# Tuning a minibinder against ribosomal protein S17

A phenylalanine near the end of archaeal 30S ribosomal protein S17 offers a binder an aromatic foothold on a surface crowded with lysines and arginines. This tutorial follows a 69-residue minibinder as mutations were tried against that surface. Every structure and binding outcome here is a computational prediction, not an experimental measurement.

Target sequence: MRGQILEGTVVSDKAERTVTVERSFYKFIRKYERYEKRKSKIKAHKPDCIEVRVGDTVKIAECRPLSKTKNFVVVEVKGEE

Starting binder: PPFSPEMLEFLRDNAEVAFEEFLESPEYKVKTKENLLEFFRDYYGDVFSPDRSERIREFLIELWEEANQ

Modelled complex:
Amino acid sequence: MRGQILEGTVVSDKAERTVTVERSFYKFIRKYERYEKRKSKIKAHKPDCIEVRVGDTVKIAECRPLSKTKNFVVVEVKGEE
Amino acid sequence: PPFSPEMLEFLRDNAEVAFEEFLESPEYKVKTKENLLEFFRDYYGDVFSPDRSERIREFLIELWEEANQ
Repeated sequence: MRGQILEGTVVSDKAERTVTVERSFYKFIRKYERYEKRKSKIKAHKPDCIEVRVGDTVKIAECRPLSKTKNFVVVEVKGEE
Repeated sequence: PPFSPEMLEFLRDNAEVAFEEFLESPEYKVKTKENLLEFFRDYYGDVFSPDRSERIREFLIELWEEANQ
């Protein structure tokens, strides 16, 4: 389980130190016997050392309860550096 | 094993995001508690660890009950 890593696009950075990340996945639709693209939004913590803006593609990682304050944290902004 | 207050707030925030997405979803035109939980399973089943998923489902049920009082 530990360190679940997801990739998505930042769609909101309105709250202090928190971003909303939208990720895509494929869901199998039994009625039509095909996969269709779906999206879901996840709240993640933005560390001070990483600059994140709406529209950025990021990786977020699930933290274990030892962090006590965060479930998902931005660990990488893709395409920068 | 109890979550810290900070973790509980984070899990509630994510439950609120999922709940709003469910209400806006064109896939689930009939809004029922059963469909809310199916939505969460299908859209978030691979996102959170099992214990966190369980707590988020509890928050979703609370949100559902508050909205339908």

That phenylalanine, the target's Phe72, lay against the loop between the binder's second and third helices. The first helix ran along the target's Ser40 to Ala44 and Thr69 to Asn71, while the second met its Arg23, Phe25, Lys27 and Arg38. Each design below was made from the current lead, the best binder up to that point, and compared with it.

## Design 1: S49Y

The binder's loop residue Ser49 touched the target's Met1 and hydrogen-bonded to its Glu62 through both backbone and side chain. With tyrosine there, the ranking was essentially unchanged, and the starting binder remained the lead.

Tyr49 kept the backbone bond and rested against the target's Arg2, Glu62, Arg64 and Pro65. The added surface may have been offset by losing the serine's side-chain bond and another from the binder's Arg52 to the target's Asn71.

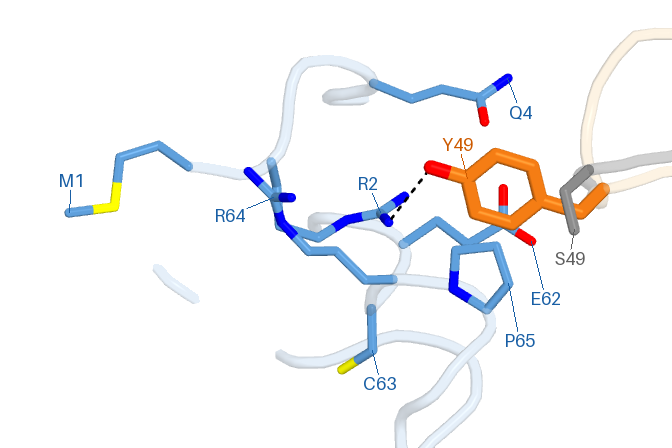
S49Y near the target's Glu62, Arg64 and Pro65, with the old side chain gray, the new one orange and target residues blue. In every panel, a dashed line is a polar contact in that particular model; only those that persist from model to model count as bonds in the text.

## Design 2: E21I + Y44F

Binder residues Glu21, in the first helix, and Tyr44, in the second, both lay against the target's Ser40 and Lys41 and hydrogen-bonded to the Lys41 backbone. Predicted binding became far weaker, and the model could not place the binder reliably.

Neither isoleucine nor phenylalanine has a side chain that can hydrogen-bond, so the strand's backbone probably lost its polar partners. The blame cannot be divided between the two mutations.

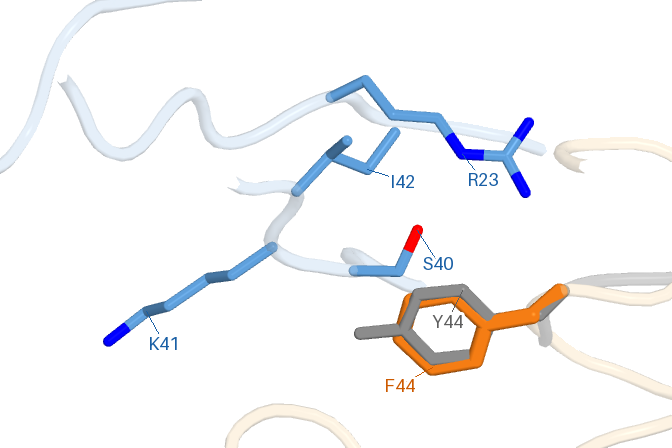
Y44F, overlaid on the earlier design's pose, beside the target's Ser40, Lys41 and Ile42.

## Design 3: V17Y

Val17, in the binder's first helix, nestled against the target's Lys41 and Lys43. The tyrosine variant ranked far worse and gave no dependable binding geometry. A compact valine suits the greasy stems of lysine side chains, and a large ring may not have fitted there.

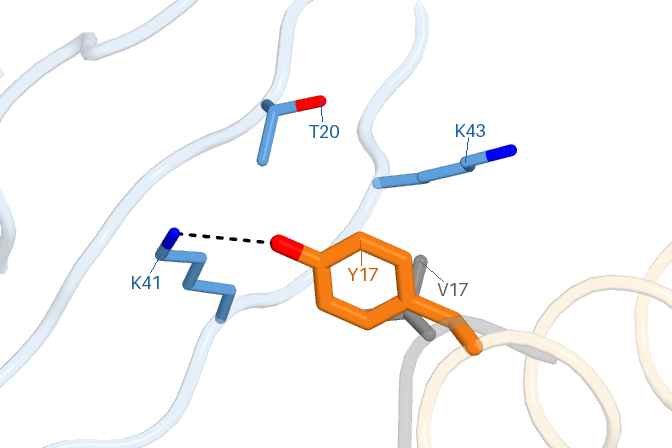
V17Y with the target's Thr20, Lys41 and Lys43.

## Design 4: N14Y

One helical turn earlier, the binder's Asn14 touched the target's Lys43 and hydrogen-bonded to its backbone. Tyrosine made predicted binding much weaker, leaving the binder's position uncertain. A short amide can pair with a strand edge at close range, which tyrosine's distant hydroxyl probably could not do.

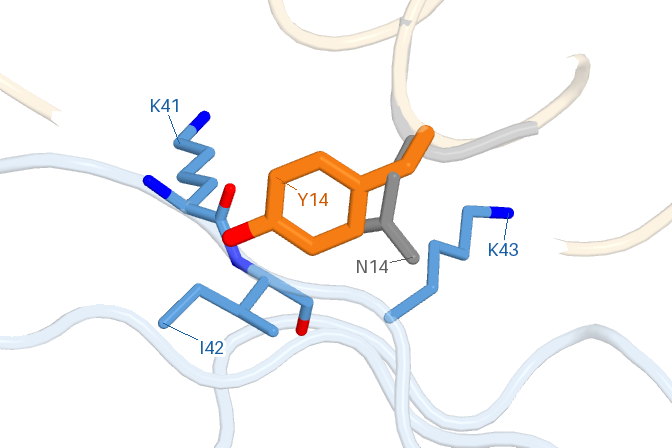
N14Y, overlaid on the earlier design's pose, near the target's Lys41, Ile42 and Lys43.

## Design 5: F10Y + D42Y

The binder's Phe10, in the first helix, contacted the target's Lys43, Ala44 and Asn71. Its Asp42, in the second, formed a salt bridge with the target's Lys27. This pair of tyrosines ranked far below the lead, with no trustworthy model of the complex.

Removing a charge partner from such a basic surface could have been costly, as could extra bulk at position 10. Neither mutation was tested alone.

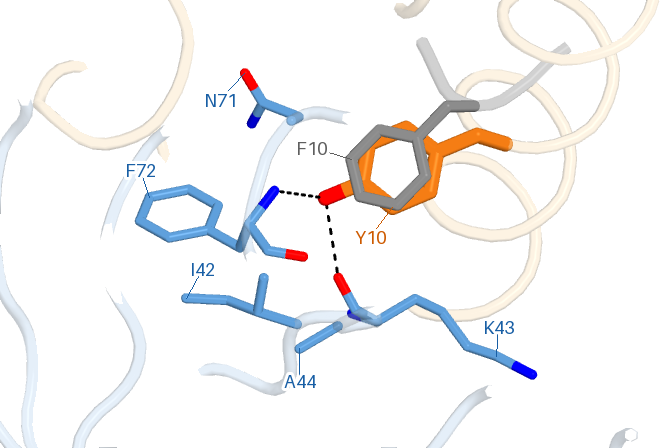
F10Y among the target's Lys43, Ala44, Asn71 and Phe72.

## Design 6: E21Q

Here the binder's Glu21, which lay along the target's Ser40 and Lys41 and bonded to the Lys41 backbone, became glutamine. Predicted binding was stronger, and E21Q became the current lead.

Gln21 hydrogen-bonded to the backbone of both Lys39 and Lys41 in the target, and the binder's Phe10 gained contact with the target's Lys70. An amide donates as well as accepts hydrogen bonds, so it probably matched the exposed backbone better than a carboxylate, despite the lysines nearby.

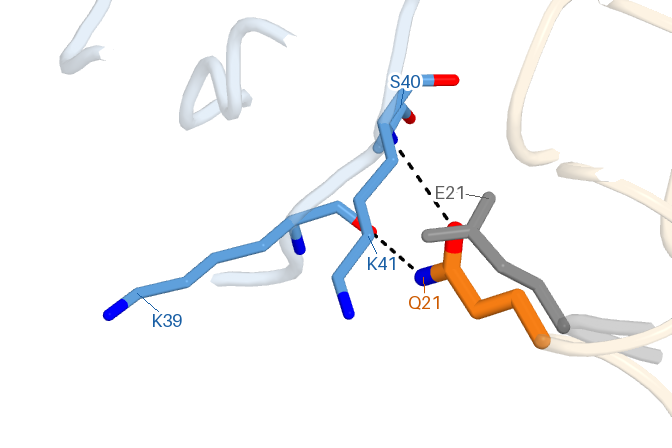
E21Q alongside the target's Lys39, Ser40 and Lys41.

## Design 7: V47Q

The binder's loop residue Val47 sat against the target's Leu6, Ile42 and Phe72. Glutamine there ranked far worse, and no convincing bound arrangement emerged. These target residues form a hydrophobic patch, where a longer, polar side chain would probably have shed water without finding hydrogen-bond partners.

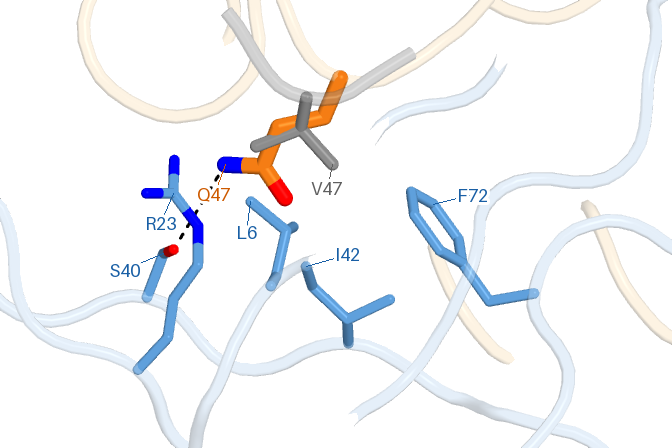
V47Q facing the target's Leu6, Ile42 and Phe72.

## Design 8: F48Q

Next in the binder's loop, Phe48 leaned on the target's Asn71 and Phe72. Replacing it with glutamine sharply weakened predicted binding.

Gln48 still touched Phe72 and made a hydrogen bond to Asn71, while the binder's Phe10 lost contact with the target's Lys70. The new bond apparently could not make up for the broad nonpolar face of the ring.

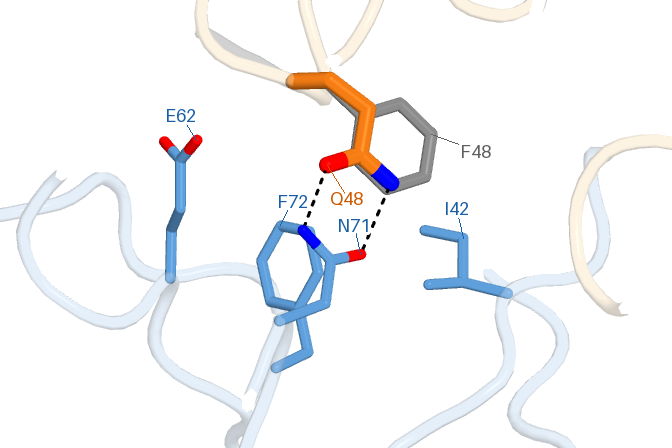
F48Q next to the target's Glu62, Asn71 and Phe72.

## Design 9: N14F

The binder's Asn14, hydrogen-bonded to the target's Lys43 backbone, was changed to phenylalanine. The design ranked far worse and could not be positioned with any certainty. As with tyrosine, the ring may have crowded the strand while removing its polar partner.

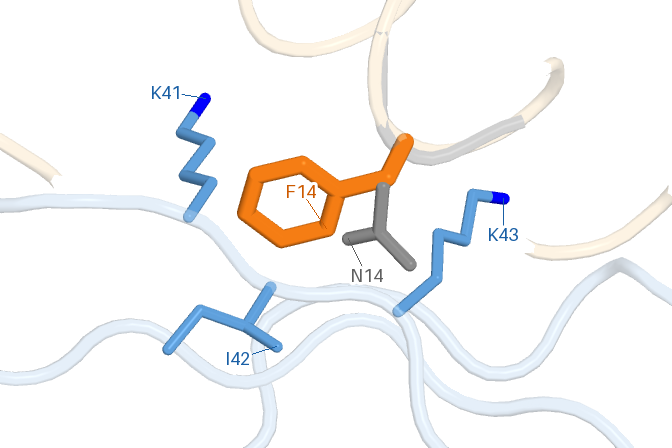
N14F, overlaid on the earlier design's pose, by the target's Lys41, Ile42 and Lys43.

## Design 10: S49Y

S49Y was tried again, now alongside Gln21, in a lead whose Ser49 bonded to the target's Glu62 through backbone and side chain. Predicted binding hardly moved, and the mutation was not kept.

Tyr49 retained the backbone bond and covered the target's Gly3, Glu62, Arg64 and Pro65. Broader contact again seemed only to balance the lost side-chain bond.

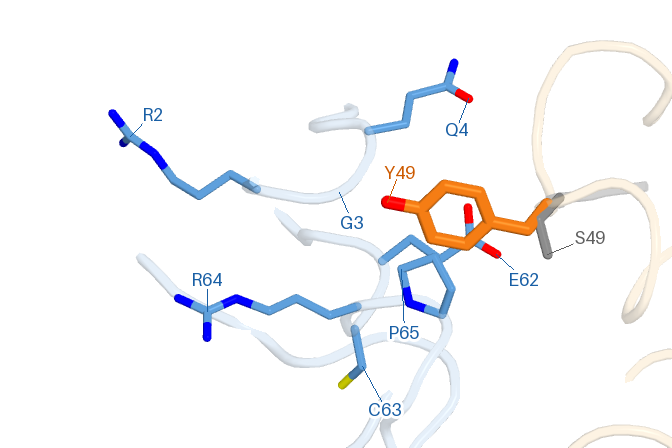
S49Y with the target's Gly3, Glu62, Arg64 and Pro65.

## Design 11: N14G

Glycine removed the side chain of the binder's Asn14, which had touched and bonded to the target's Lys43. Predicted binding was far weaker, with no reliable placement of the binder.

Crowding cannot explain this result, although glycine may also have loosened the helix. All three replacements lacked the amide, which suggests that its bond to the target's backbone mattered.

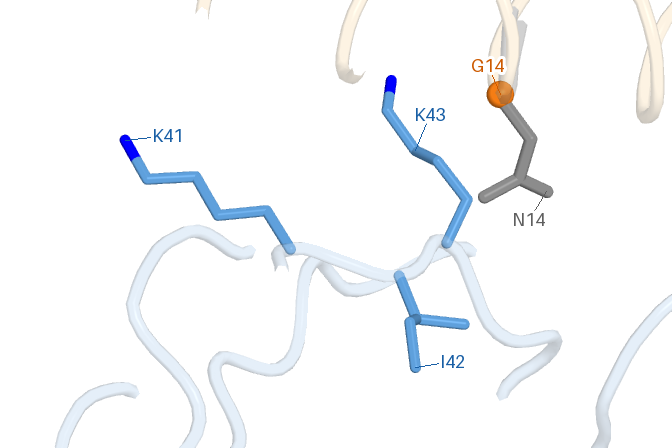
N14G opposite the target's Lys41, Ile42 and Lys43.

## Design 12: F10S

In the current lead, the binder's Phe10 contacted the target's Lys43, Ala44, Lys70 and Asn71. The serine variant ranked better and took over as lead, carrying E21Q + F10S.

Ser10 stayed against Lys70 and Asn71 and added a hydrogen bond to the Asn71 backbone. The binder's Glu9 formed a salt bridge with the target's Lys70, and its Leu11 reached Asn71. The smaller side chain probably let the helix settle closer to this polar loop.

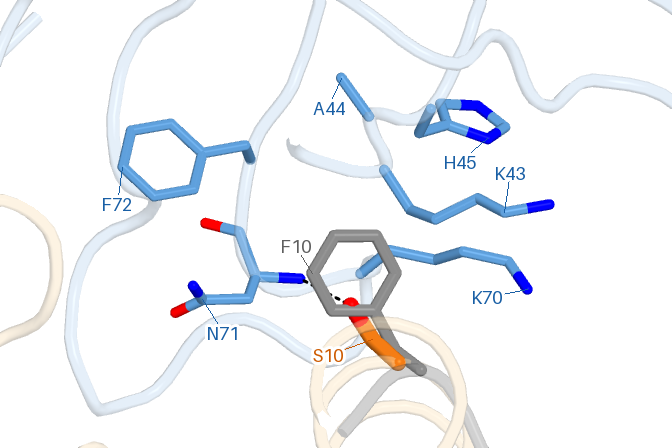
F10S near the target's Lys43, Ala44, Lys70 and Asn71.

## Design 13: Y43Q

Tyr43, in the binder's second helix, lay against the target's Phe25 and Arg38 and hydrogen-bonded to Arg38, while its backbone bonded to the target's Arg23 and Ser40. With glutamine, predicted binding was weaker.

Gln43 preserved those hydrogen bonds and added one to the target's Lys39 backbone. However, the ring's packing disappeared, as did a salt bridge from the binder's Glu27 to the target's Lys27. The aromatic surface seems to have been worth more than the extra bond.

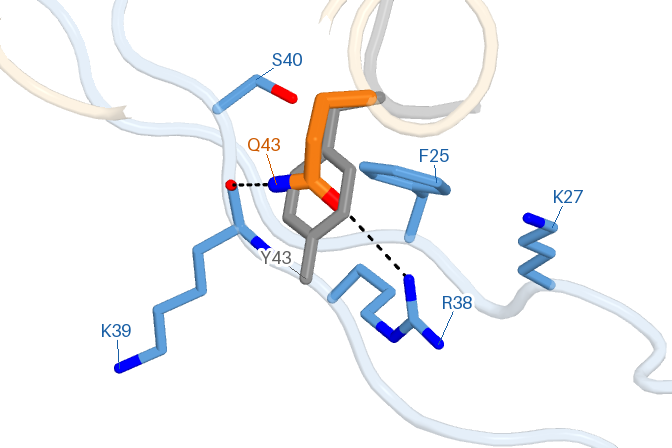
Y43Q beside the target's Phe25, Lys27, Arg38 and Lys39.

## Design 14: L11D

Leu11, in the binder's first helix, rested against the target's Asn71. Aspartate in its place ranked far worse.

Asp11 and the binder's Asn14 both gained hydrogen bonds to Asn71, but its Met7 and Ser10 stopped packing against that residue, and its Glu9 lost the salt bridge to the target's Lys70. A charge in this close-fitting spot may have disturbed the seating of the helix.

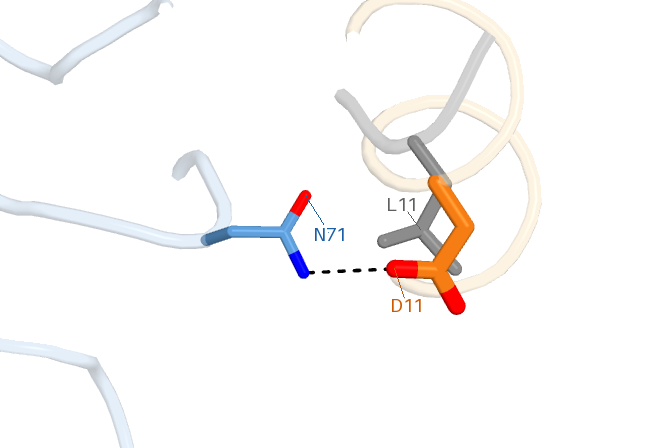
L11D and the target's Asn71.

## Design 15: Y44T

The binder's Tyr44 stretched along the target's Ser40 and Lys41 and bonded to the Lys41 backbone. Shortening it to threonine left predicted binding much weaker.

Thr44 only grazed the target's Arg23 and Ser40, although the binder's Tyr43 gained contact with Ser40. Threonine has a hydroxyl but apparently lacked the reach. Phenylalanine, tried earlier with E21I, had the ring without the hydroxyl, so both features may matter.

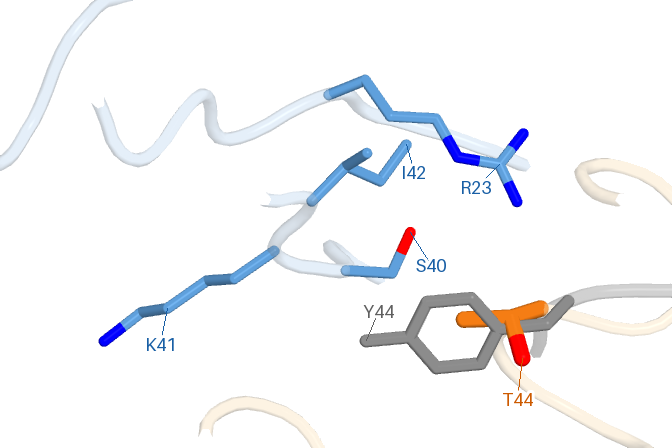
Y44T near the target's Arg23, Ser40 and Lys41.

## Design 16: S49Y + R52N

The binder's Ser49 hydrogen-bonded to the target's Glu62. Its Arg52, in the third helix, formed a salt bridge with Glu62 and bonded to the target's Asn71 and the backbone of Cys63 and Arg64. Together, the two mutations strengthened predicted binding and joined the current lead.

Tyr49 kept its backbone bond to Glu62, bonded to the target's Gly3 backbone and spread across Glu62 to Pro65. Asn52 bonded to Glu62 and the Cys63 backbone and touched Pro65. The binder's Phe3, Glu6 and Met7 gained contact with the target's Pro65, Thr69 and Cys63, respectively, although the Glu9 salt bridge was lost.

S49Y alone had been neutral in earlier leads, so the shorter Asn52 may have made room for the ring and its neighbors. R52N was not tried singly on this lead, leaving that interpretation open.

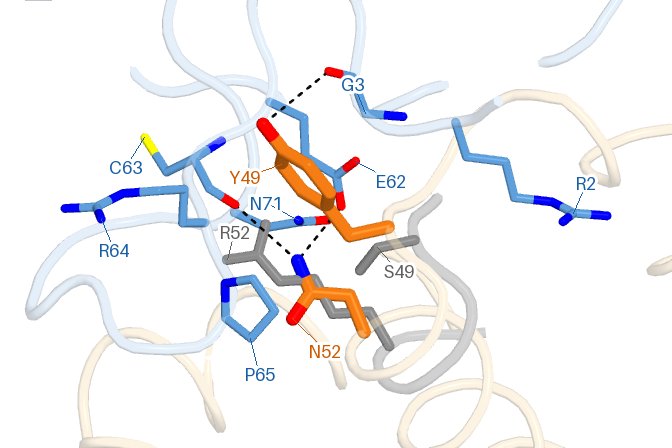
S49Y + R52N around the target's Gly3, Glu62, Cys63 and Pro65.

## Design 17: S10F + Y49S

Two binder positions returned to their starting residues. Ser10 had bonded to the target's Asn71 backbone, and Tyr49 had covered the target's Gly3 and Glu62 to Pro65. The double reversion ranked far worse and was discarded.

Phe10 touched the target's His45, Lys70 and Asn71 without the backbone bond, and Ser49 held only Glu62. The binder's Ser4 gained a bond to the target's Lys68 backbone, but its Phe3, Met7 and Asn14 lost contacts with Pro65, Cys63 and Asn71, respectively. The close fit probably loosened, though each reversion's share is unknown.

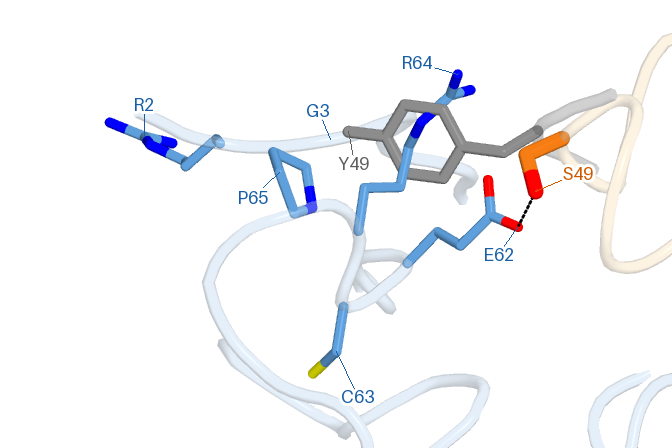
Y49S with the target's Gly3, Glu62, Arg64 and Pro65.

## The resulting binder

The best design was design 16, carrying F10S + E21Q + S49Y + R52N. It ranked far better than the starting binder, and its interface was predicted with confidence.

Final sequence: PPFSPEMLESLRDNAEVAFEQFLESPEYKVKTKENLLEFFRDYYGDVFYPDNSERIREFLIELWEEANQ

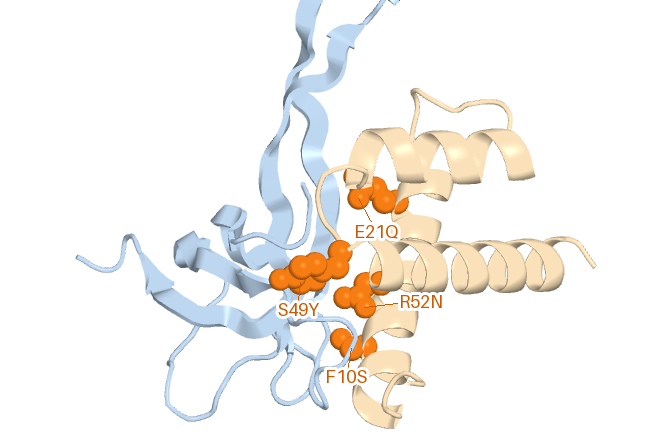
The final complex, with the target pale blue, the binder pale orange and side chains that differ from the start as orange spheres.

## What this target wants from a binder

Along the target's strand from Lys39 to Lys43, the predictions favor side chains that pair with exposed backbone: the binder's Asn14, Gln21 and Tyr44, with a compact Val17 beside the lysines. The target's hydrophobic patch around Phe72 is best met by the binder's nonpolar Val47 and Phe48, and its Phe25 and Arg38 by an aromatic Tyr43.

Near the target's Lys70 and Asn71, the models prefer a small polar Ser10 next to a nonpolar Leu11. Around its Glu62 to Pro65, they favor Tyr49 and Asn52 as a pair. The binder's acidic Glu27, Asp42 and Asp46 supplied salt bridges to the basic surface, though their individual worth was not tested.

The predictions argue against rings at binder positions 14 and 17, glycine at 14, a short side chain at 44, aspartate at 11, and glutamine at 43, 47 or 48. An added hydrogen bond was generally a poor trade when it cost a well-fitted nonpolar contact.